# Side-chain swaps in a minibinder against a chorismate mutase domain-containing protein

The target was a chorismate mutase domain-containing protein from Bacillota.

Target sequence: MELTEIRNKIDALDEEIKALLLQRLACSKEVAEAKASEGETKIYRADREEAILERLGNDVPEAVRREYLAIVRKIMETSRMYQYGLLYDWNPAQYDGLFANVPYEFPSRKVKILLTRPNRPNAMSSILSMVGDYGYNMEKMELLSYTEDRQAVRFLLTVRGDLSERHMQKLMVQLAGESRDFCIMEVLR

Starting binder: VESLADLLIDAFNDSFLDEIRKIFEVVTGESSFDPDEEGATLTIDFDSDDEDEQMARLRAYMR

Predicted structure:
Amino acid sequence: MELTEIRNKIDALDEEIKALLLQRLACSKEVAEAKASEGETKIYRADREEAILERLGNDVPEAVRREYLAIVRKIMETSRMYQYGLLYDWNPAQYDGLFANVPYEFPSRKVKILLTRPNRPNAMSSILSMVGDYGYNMEKMELLSYTEDRQAVRFLLTVRGDLSERHMQKLMVQLAGESRDFCIMEVLR
Amino acid sequence: VESLADLLIDAFNDSFLDEIRKIFEVVTGESSFDPDEEGATLTIDFDSDDEDEQMARLRAYMR
């Protein structure tokens, strides 16, 4: 099979994948609408996502299982990103507590964030991936302490960006929704 | 082009508490973290002039 013929097949598959992904994002919006009507802000269900990965990965050929599951993880991650953004757009007042005493109305260059992450696989990699997926850069990541029960880890993050941008505020909403003890400690101009 | 952040994402994948601490120690070249002592922290600085050295240490550890 010629490379051109293979690329044509891929192009056709990409159109089908696009259509299905857009339908899936429409379902993600419907989920966010249902949660908004109930006043629910919890988007991330780690147990549910793990179960989906196990179910979908069970009958995937071993040769490509790792690649397939990486794609599914990214699909679910971006779905959550979309849902957090929608919830914030629809009712920003619901998140006033997140930004209490935070000077986010004026341009800033970076934000210092305190949060606690469970001591579980991907807890740290997801922070870095999330910041990068929003298009921002981590300037510093500081390992502060373990929780007293040694089940979680506390970090101080310095993220470069302008907190007056709605998009950066959405990053804060997601970080807070997926972490414990989230606090914007400092906004630097 | 691979960055320190990209390499750390790979290193932190499936990492637990002891591995997380070790990764920070490797990247920073320090061993000052003490969970029982306030202020005994480790900081990865992504804007550091020694980013190439940080990445080299991390790659060696991951092998």

All structures and binding outcomes here were computed, and none was measured.

## Trial 1

When Asp14Gly/Leu42Phe/Phe46His was introduced into the starting design, predicted binding declined sharply. The binder's loop residue Phe46 had rested against target Leu128, Met138, Glu139 and Lys140, its strand residue Leu42 had paired backbones with target Leu143, and Asp14 had been peripheral. The variant could not be placed reliably. Polar histidine may have suited that partly greasy site poorly, although no swap was isolated.

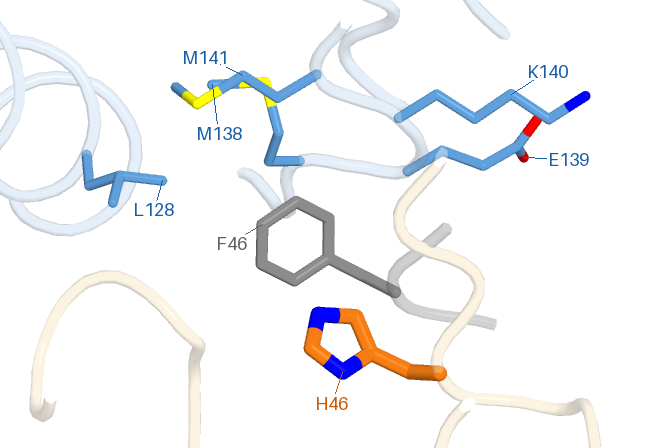
Phe46His laid onto the earlier pose, with the old side chain gray, the new one orange, and target Leu128 and Met138 through Met141 blue. The close-ups each come from a single predicted structure, whose polar contacts are dashed; some don't hold up in repeat predictions, and the text doesn't count them.

## Trial 2

With Leu8Tyr/Ile9Tyr/Asp47Glu engineered in, the binder was predicted to be a much looser partner. In its first helix, Ile9 had leaned on target Leu128 and Leu8 had grazed it, while its loop residue Asp47 had formed a salt bridge with target Arg160. No dependable pose emerged, so crowding by the tyrosines was only a guess.

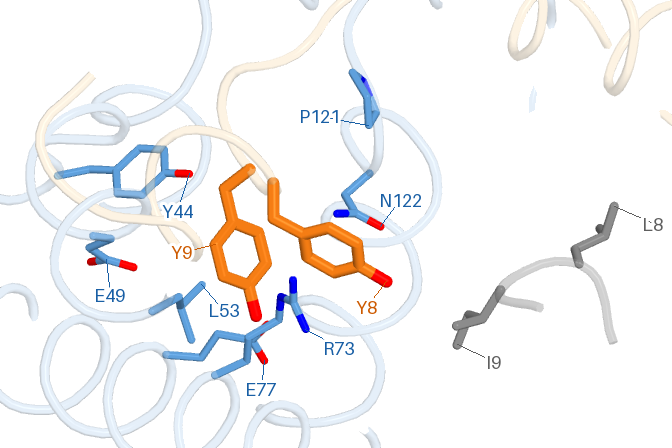
Leu8Tyr/Ile9Tyr laid onto the earlier pose, with target residues including Tyr44, Arg73, Pro121 and Asn122.

## Trial 3

Pro35Ile/Leu42Phe/Phe46Tyr severely compromised modelled binding. It replaced a binder loop proline that had touched target Tyr146 and enlarged two residues whose backbones had bonded to target Leu143 and Glu139. Extra bulk might have disturbed that pairing, but there was no trustworthy complex to inspect.

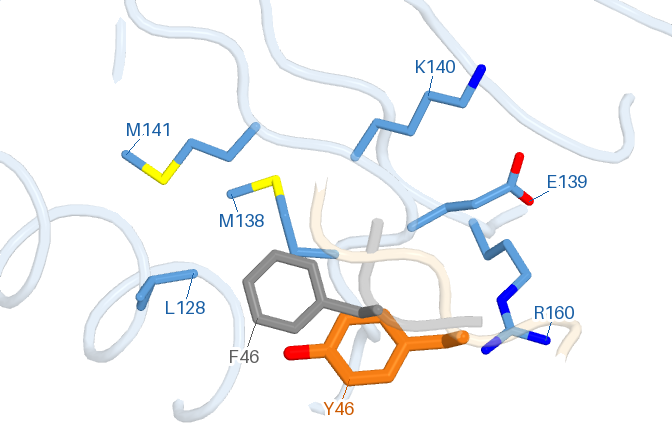
Phe46Tyr with target Leu128, Met138 through Met141, and Arg160.

## Trial 4

Following Ile9Tyr/Ile44Ala, the target was predicted to be bound far worse than by the incumbent, still the starting design. Binder Ile44 had paired its strand backbone with target Met141. Alanine can make the same bond but favors strands less, and tyrosine may have fitted poorly beside target Leu128. With the pose uncertain, either swap could have been responsible.

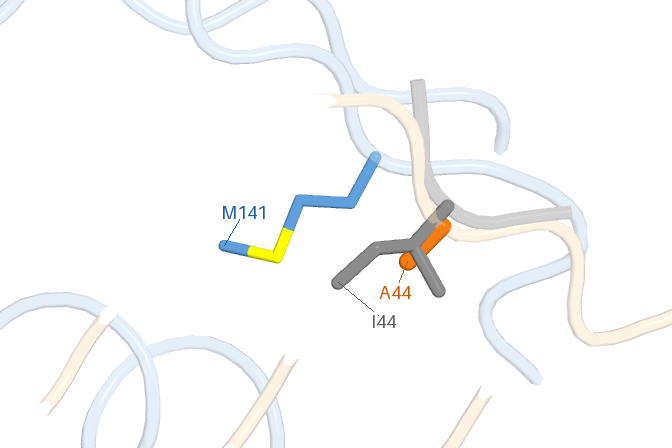
Ile44Ala with target Met141.

## Trial 5

When Leu17Phe/Phe24Leu/Asp47Gly went into the incumbent, computed binding declined. In the binder's second helix, Leu17 had contacted target Asn119 and Val153, whereas Phe17 only brushed Pro121. Binder Leu24 kept target Leu143 but no longer reached Met141 or Phe155, and Gly47 gave up the bridge to target Arg160. Gains elsewhere, including a salt bridge from binder Asp45 to target Lys140, apparently did not compensate.

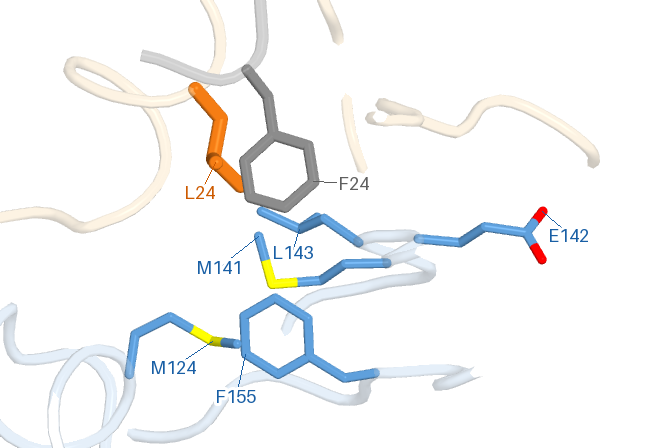
Phe24Leu with target Met124, Met141, Leu143 and Phe155.

## Trial 6

Thr41Leu/Phe46Tyr made the binder a far looser partner in the prediction. Its strand residue Thr41 had sat against target Leu144, but the variant had no reliable placement. Tyrosine adds just a hydroxyl to binder Phe46, so that site may have had little tolerance for added size or polarity, though Leu41 could also have contributed.

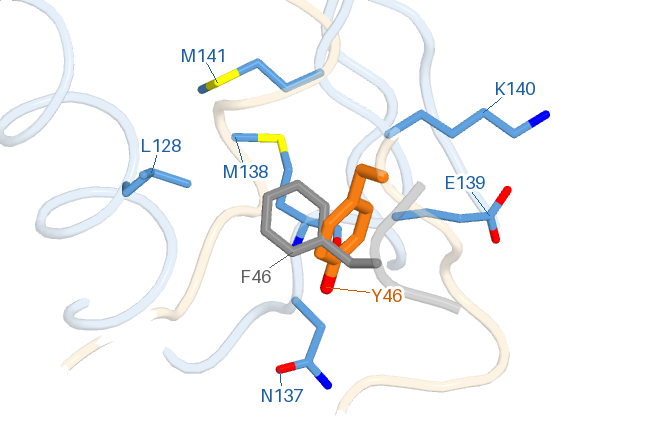
Phe46Tyr laid onto the earlier pose, with target Leu128 and Asn137 through Met141.

## Trial 7

Phe16Asp/Thr41Val/Leu42Val improved predicted binding, and this variant became the incumbent. Binder Val41 stayed against target Leu144, while Val42 kept the backbone bond to target Leu143 and added packing against it. Valine favors strands, which plausibly supported the pairing. In the binder's loop, Asp16 merely grazed target Asn119 where Phe16 had covered Arg120 and Pro121, so that ring was dispensable in this combination.

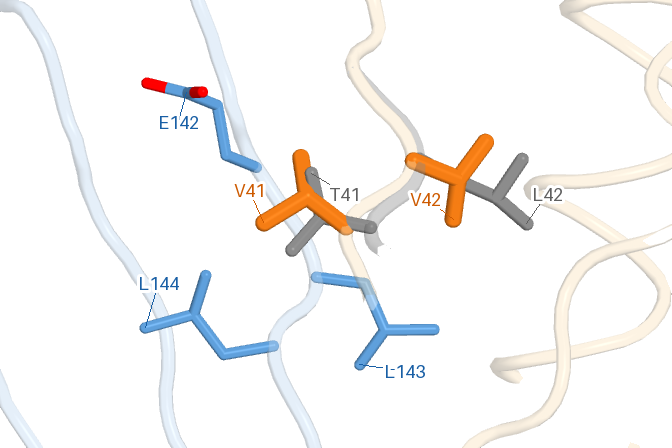
Thr41Val/Leu42Val with target Glu142, Leu143 and Leu144.

## Trial 8

Following Ala40Ser/Arg63Gln, the target was expected to be bound better, and both swaps were kept. Binder loop position 40 only skimmed target Leu143 and Leu144 before and after, and position 63 had no persistent contact either way. Binder Phe33 gained target Leu144 while Phe24 lost target Glu142. These contacts did not clearly explain the gain.

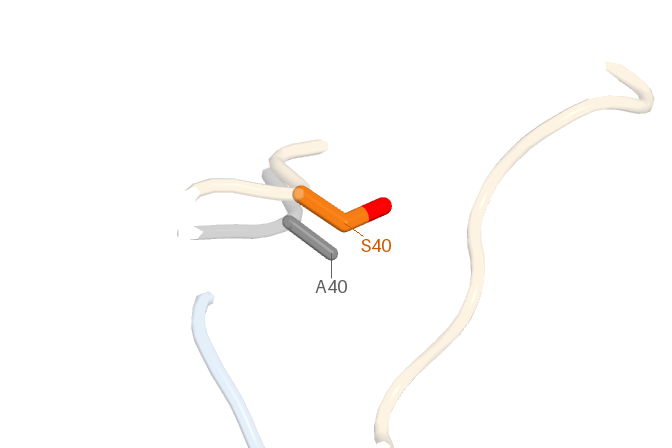
Ala40Ser, with no target residue near enough to draw.

## Trial 9

When Ala5Val/Glu38Pro/Glu51Leu was introduced, modelled binding improved, giving a new incumbent. Binder Val5 lost alanine's faint touch on target Leu128, Pro38 just reached target Ser145, and position 51 in the third helix stayed out of contact. Elsewhere, binder Ile9 and Asn13 gained hydrogen bonds to target Ser125 and Phe12 reached target Met141, while the second helix lost some packing. Any benefit was probably indirect, perhaps through a stiffer loop or a shifted helix.

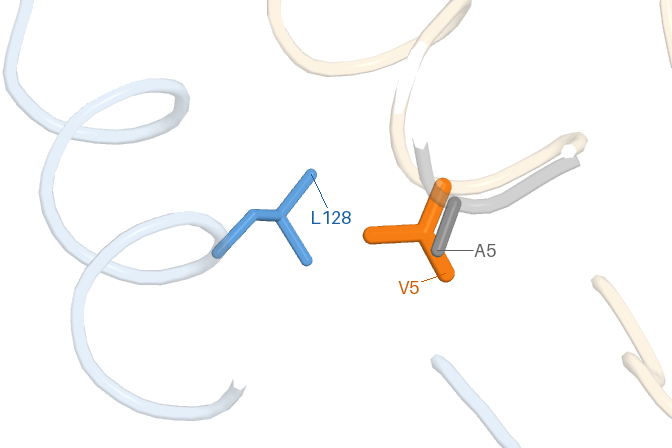
Ala5Val with target Leu128.

## Trial 10

With Phe12Tyr/Pro38Tyr/Phe46Trp built in, the binder was computed to be a much looser partner. Its first-helix Phe12 had nestled among target Met124, Leu128 and Met141, its Phe46 had lain along target Met138 through Met141, and Pro38 had been marginal. No credible pose remained. A hydroxyl in the greasy patch or an oversized ring at position 46 could have been the cause.

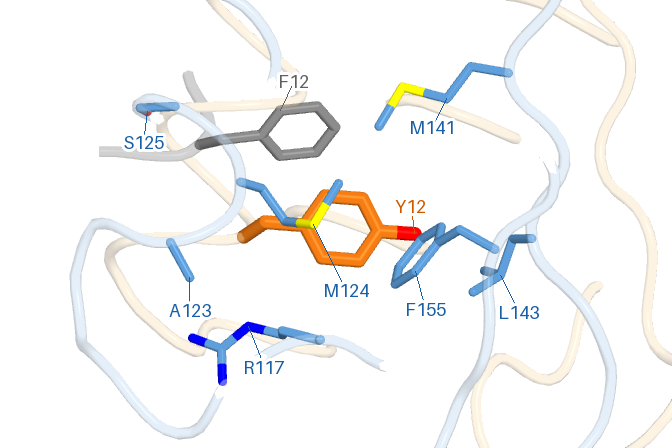
Phe12Tyr laid onto the earlier pose, with target residues including Met124, Ser125, Met141 and Phe155.

## Trial 11

Ile9Lys/Phe33Val/Pro35Arg compromised predicted binding. Binder Lys9 still lay against target Leu128 and Ser129 but lacked the backbone hydrogen bond to Ser125. In the binder's loop, Phe33 had covered target Leu143 and Leu144, and Pro35 had engaged target Tyr146. Neither replacement held a contact, suggesting that lost hydrophobic cover was part of the cost.

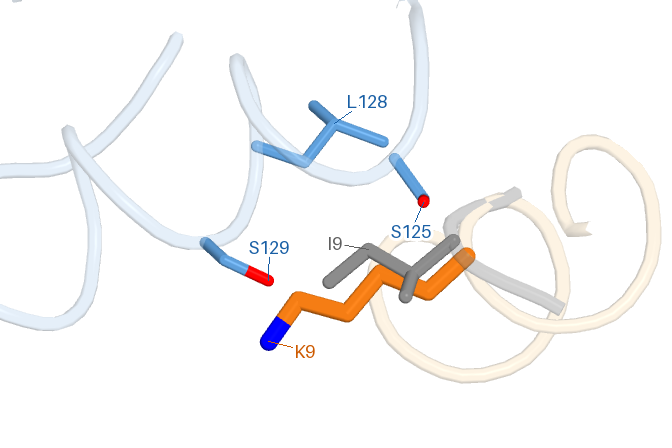
Ile9Lys with target Ser125, Leu128 and Ser129.

## Trial 12

Following Asp14Thr/Pro35Phe/Asp47Glu, the target was predicted to be bound better, and all three swaps were carried forward. Binder Phe35 traded proline's contacts with target Tyr146 for packing across Leu143, Ser145 and Thr147. The longer Glu47 kept the bridge to target Arg160 and added packing there and on Glu139, despite the latter's like charge. Together with new contacts from binder Leu17, this seemingly outweighed losses that included position 14's hydrogen bonds to target Pro121 and Asn122.

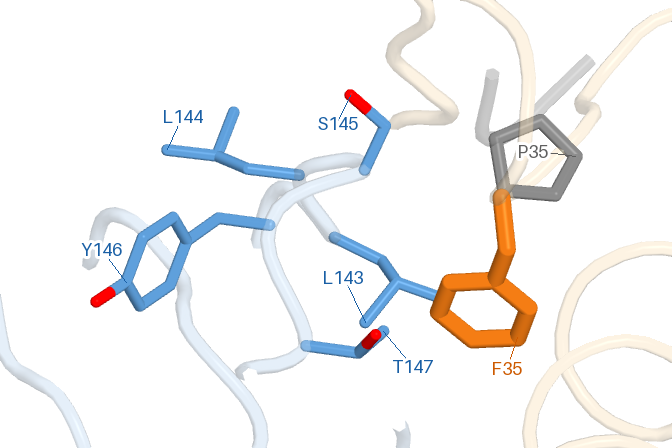
Pro35Phe with target Leu143 through Thr147.

## Trial 13

When Ser15Met/Asp18Gln/Glu37His entered the incumbent, computed binding fell steeply. Binder loop residues Ser15 and Glu37 had hydrogen-bonded to target Asn119 and Ser145 respectively, and Asp18 in the second helix had formed a salt bridge with target Arg150. None of the replacements kept a stable contact, and neighboring Leu17 lost its packing too. These polar links may have jointly anchored that side of the binder.

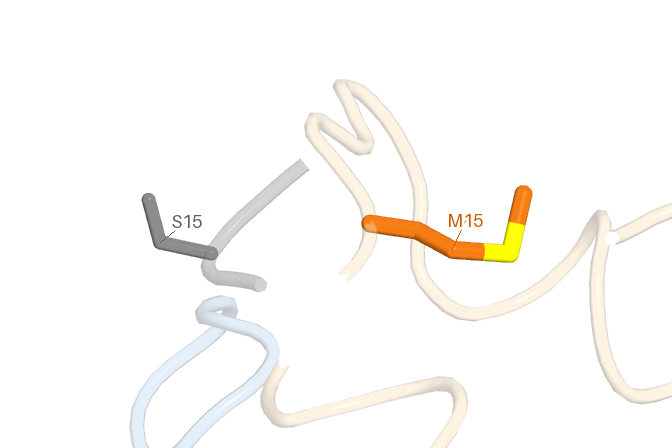
Ser15Met with the old binder laid onto the new pose and no target residue near enough to draw.

## Trial 14

Phe12Trp/Val41Thr/Ile44Leu yielded a looser predicted partner. Binder Phe12 had touched target Met124, Ser125 and Leu128, but tryptophan retained only Met124, suggesting that the larger ring seated less well. On the binder's strand, Thr41 kept target Leu144 and added Glu142, while Leu44 preserved the backbone bond to target Met141. Subtler costs from those two could not be excluded.

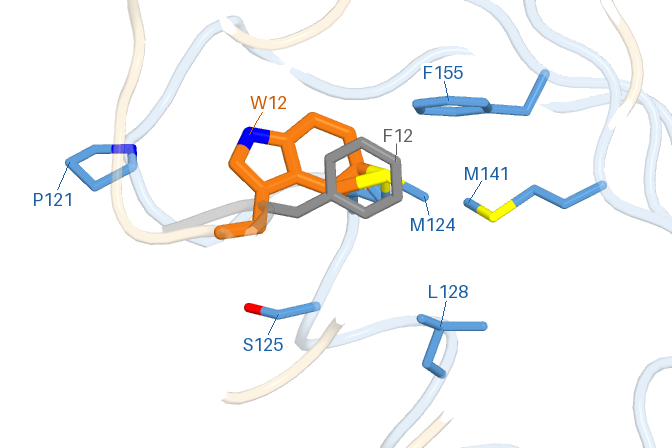
Phe12Trp with target residues including Met124, Ser125, Leu128 and Met141.

## Trial 15

Val5Asn/Asp34Asn/Pro38Val badly compromised modelled binding. Binder Asn5 packed against target Leu128, which valine had hardly reached, while loop positions 34 and 38 lost glancing contacts with target Ser145. Such small local changes explained little. Binder Asp18 also lost its bridge to target Arg150, and Ile20 its contact with target Leu143, so an altered loop may have unsettled the second helix.

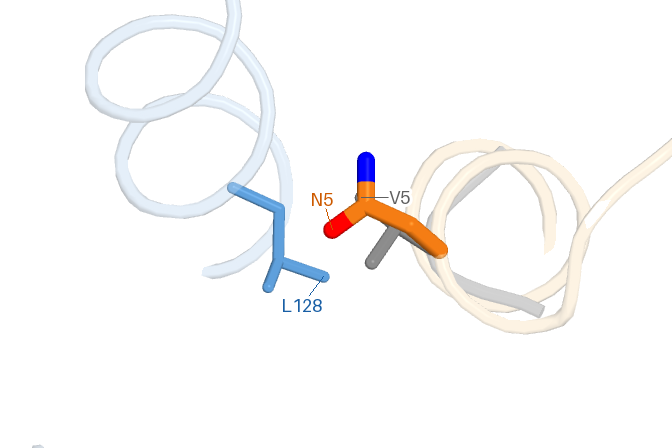
Val5Asn with target Leu128.

## Trial 16

Following Ile9Val/Phe24Trp/Glu47Asp, the target was expected to be bound far worse than by the incumbent. Binder Trp24 added target Glu142 and Phe155 to its neighbors, Val9 exchanged target Ser129 for Ser125, and Asp47 kept its salt bridge but shed its packing. Meanwhile, binder Phe12, Asp18 and Ile20 lost target Leu128, Arg150 and Met124 respectively. Tryptophan may have won its contacts by displacing others, though it was not tested alone.

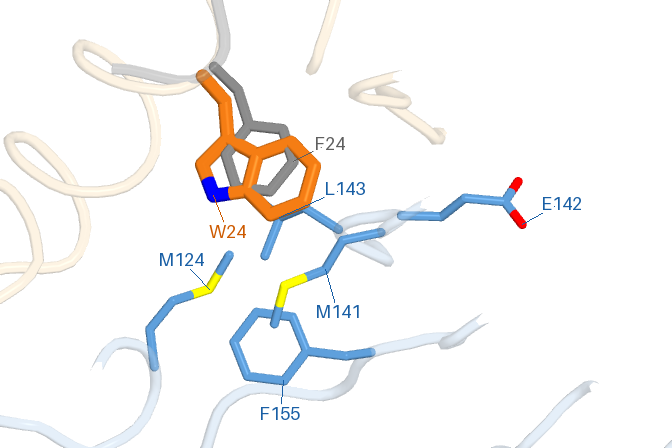
Phe24Trp with target Met124, Met141, Glu142, Leu143 and Phe155.

## The overall best and what the target favored

The best design came from trial 12 and was predicted, with a confidently modelled interface, to bind far better than the start. It carried Ala5Val/Asp14Thr/Phe16Asp/Pro35Phe/Glu38Pro/Ala40Ser/Thr41Val/Leu42Val/Asp47Glu/Glu51Leu/Arg63Gln.

Final binder: VESLVDLLIDAFNTSDLDEIRKIFEVVTGESSFDFDEPGSVVTIDFESDDLDEQMARLRAYMQ

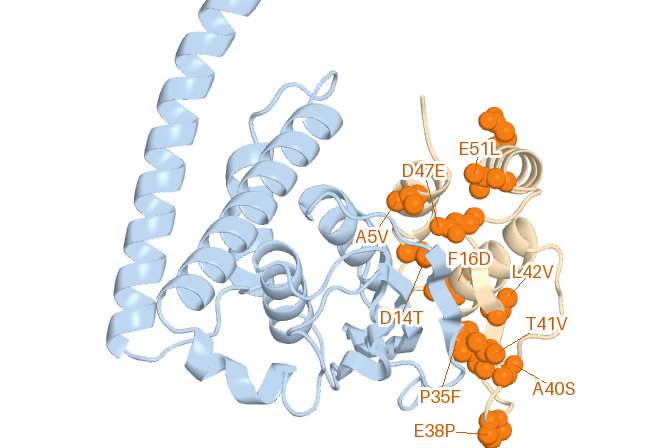
The whole final complex, with the target pale blue, the binder pale orange, and side chains differing from the start as orange spheres.

Because swaps always came in groups, the preferences at single positions remained inferences. The predictions favored a binder strand paired with target Met141 and Leu143, built from beta-branched Val41, Val42, Thr43 and Ile44, with Phe46 just beyond it. They also favored hydrophobic cover: binder Ile9 and Phe12 on the target helix bearing Met124 and Leu128, binder Ile20 and Phe24 across target Met124 and Leu143, and binder Phe33 and Phe35 over target Leu143 and Ser145.

Around that core, they favored acidic binder residues at 18 and 47 facing target Arg150 and Arg160, and hydrogen bonds from binder Ser15 and Glu37 to target Asn119 and Ser145.

The predictions argued against replacing binder Ile9, Phe12, Phe24 or Phe46, even with close relatives, and against putting phenylalanine at 42 or stripping the loops of their aromatic and polar contacts. Every variant that turned one of those three phenylalanines into tyrosine or tryptophan was predicted to bind worse.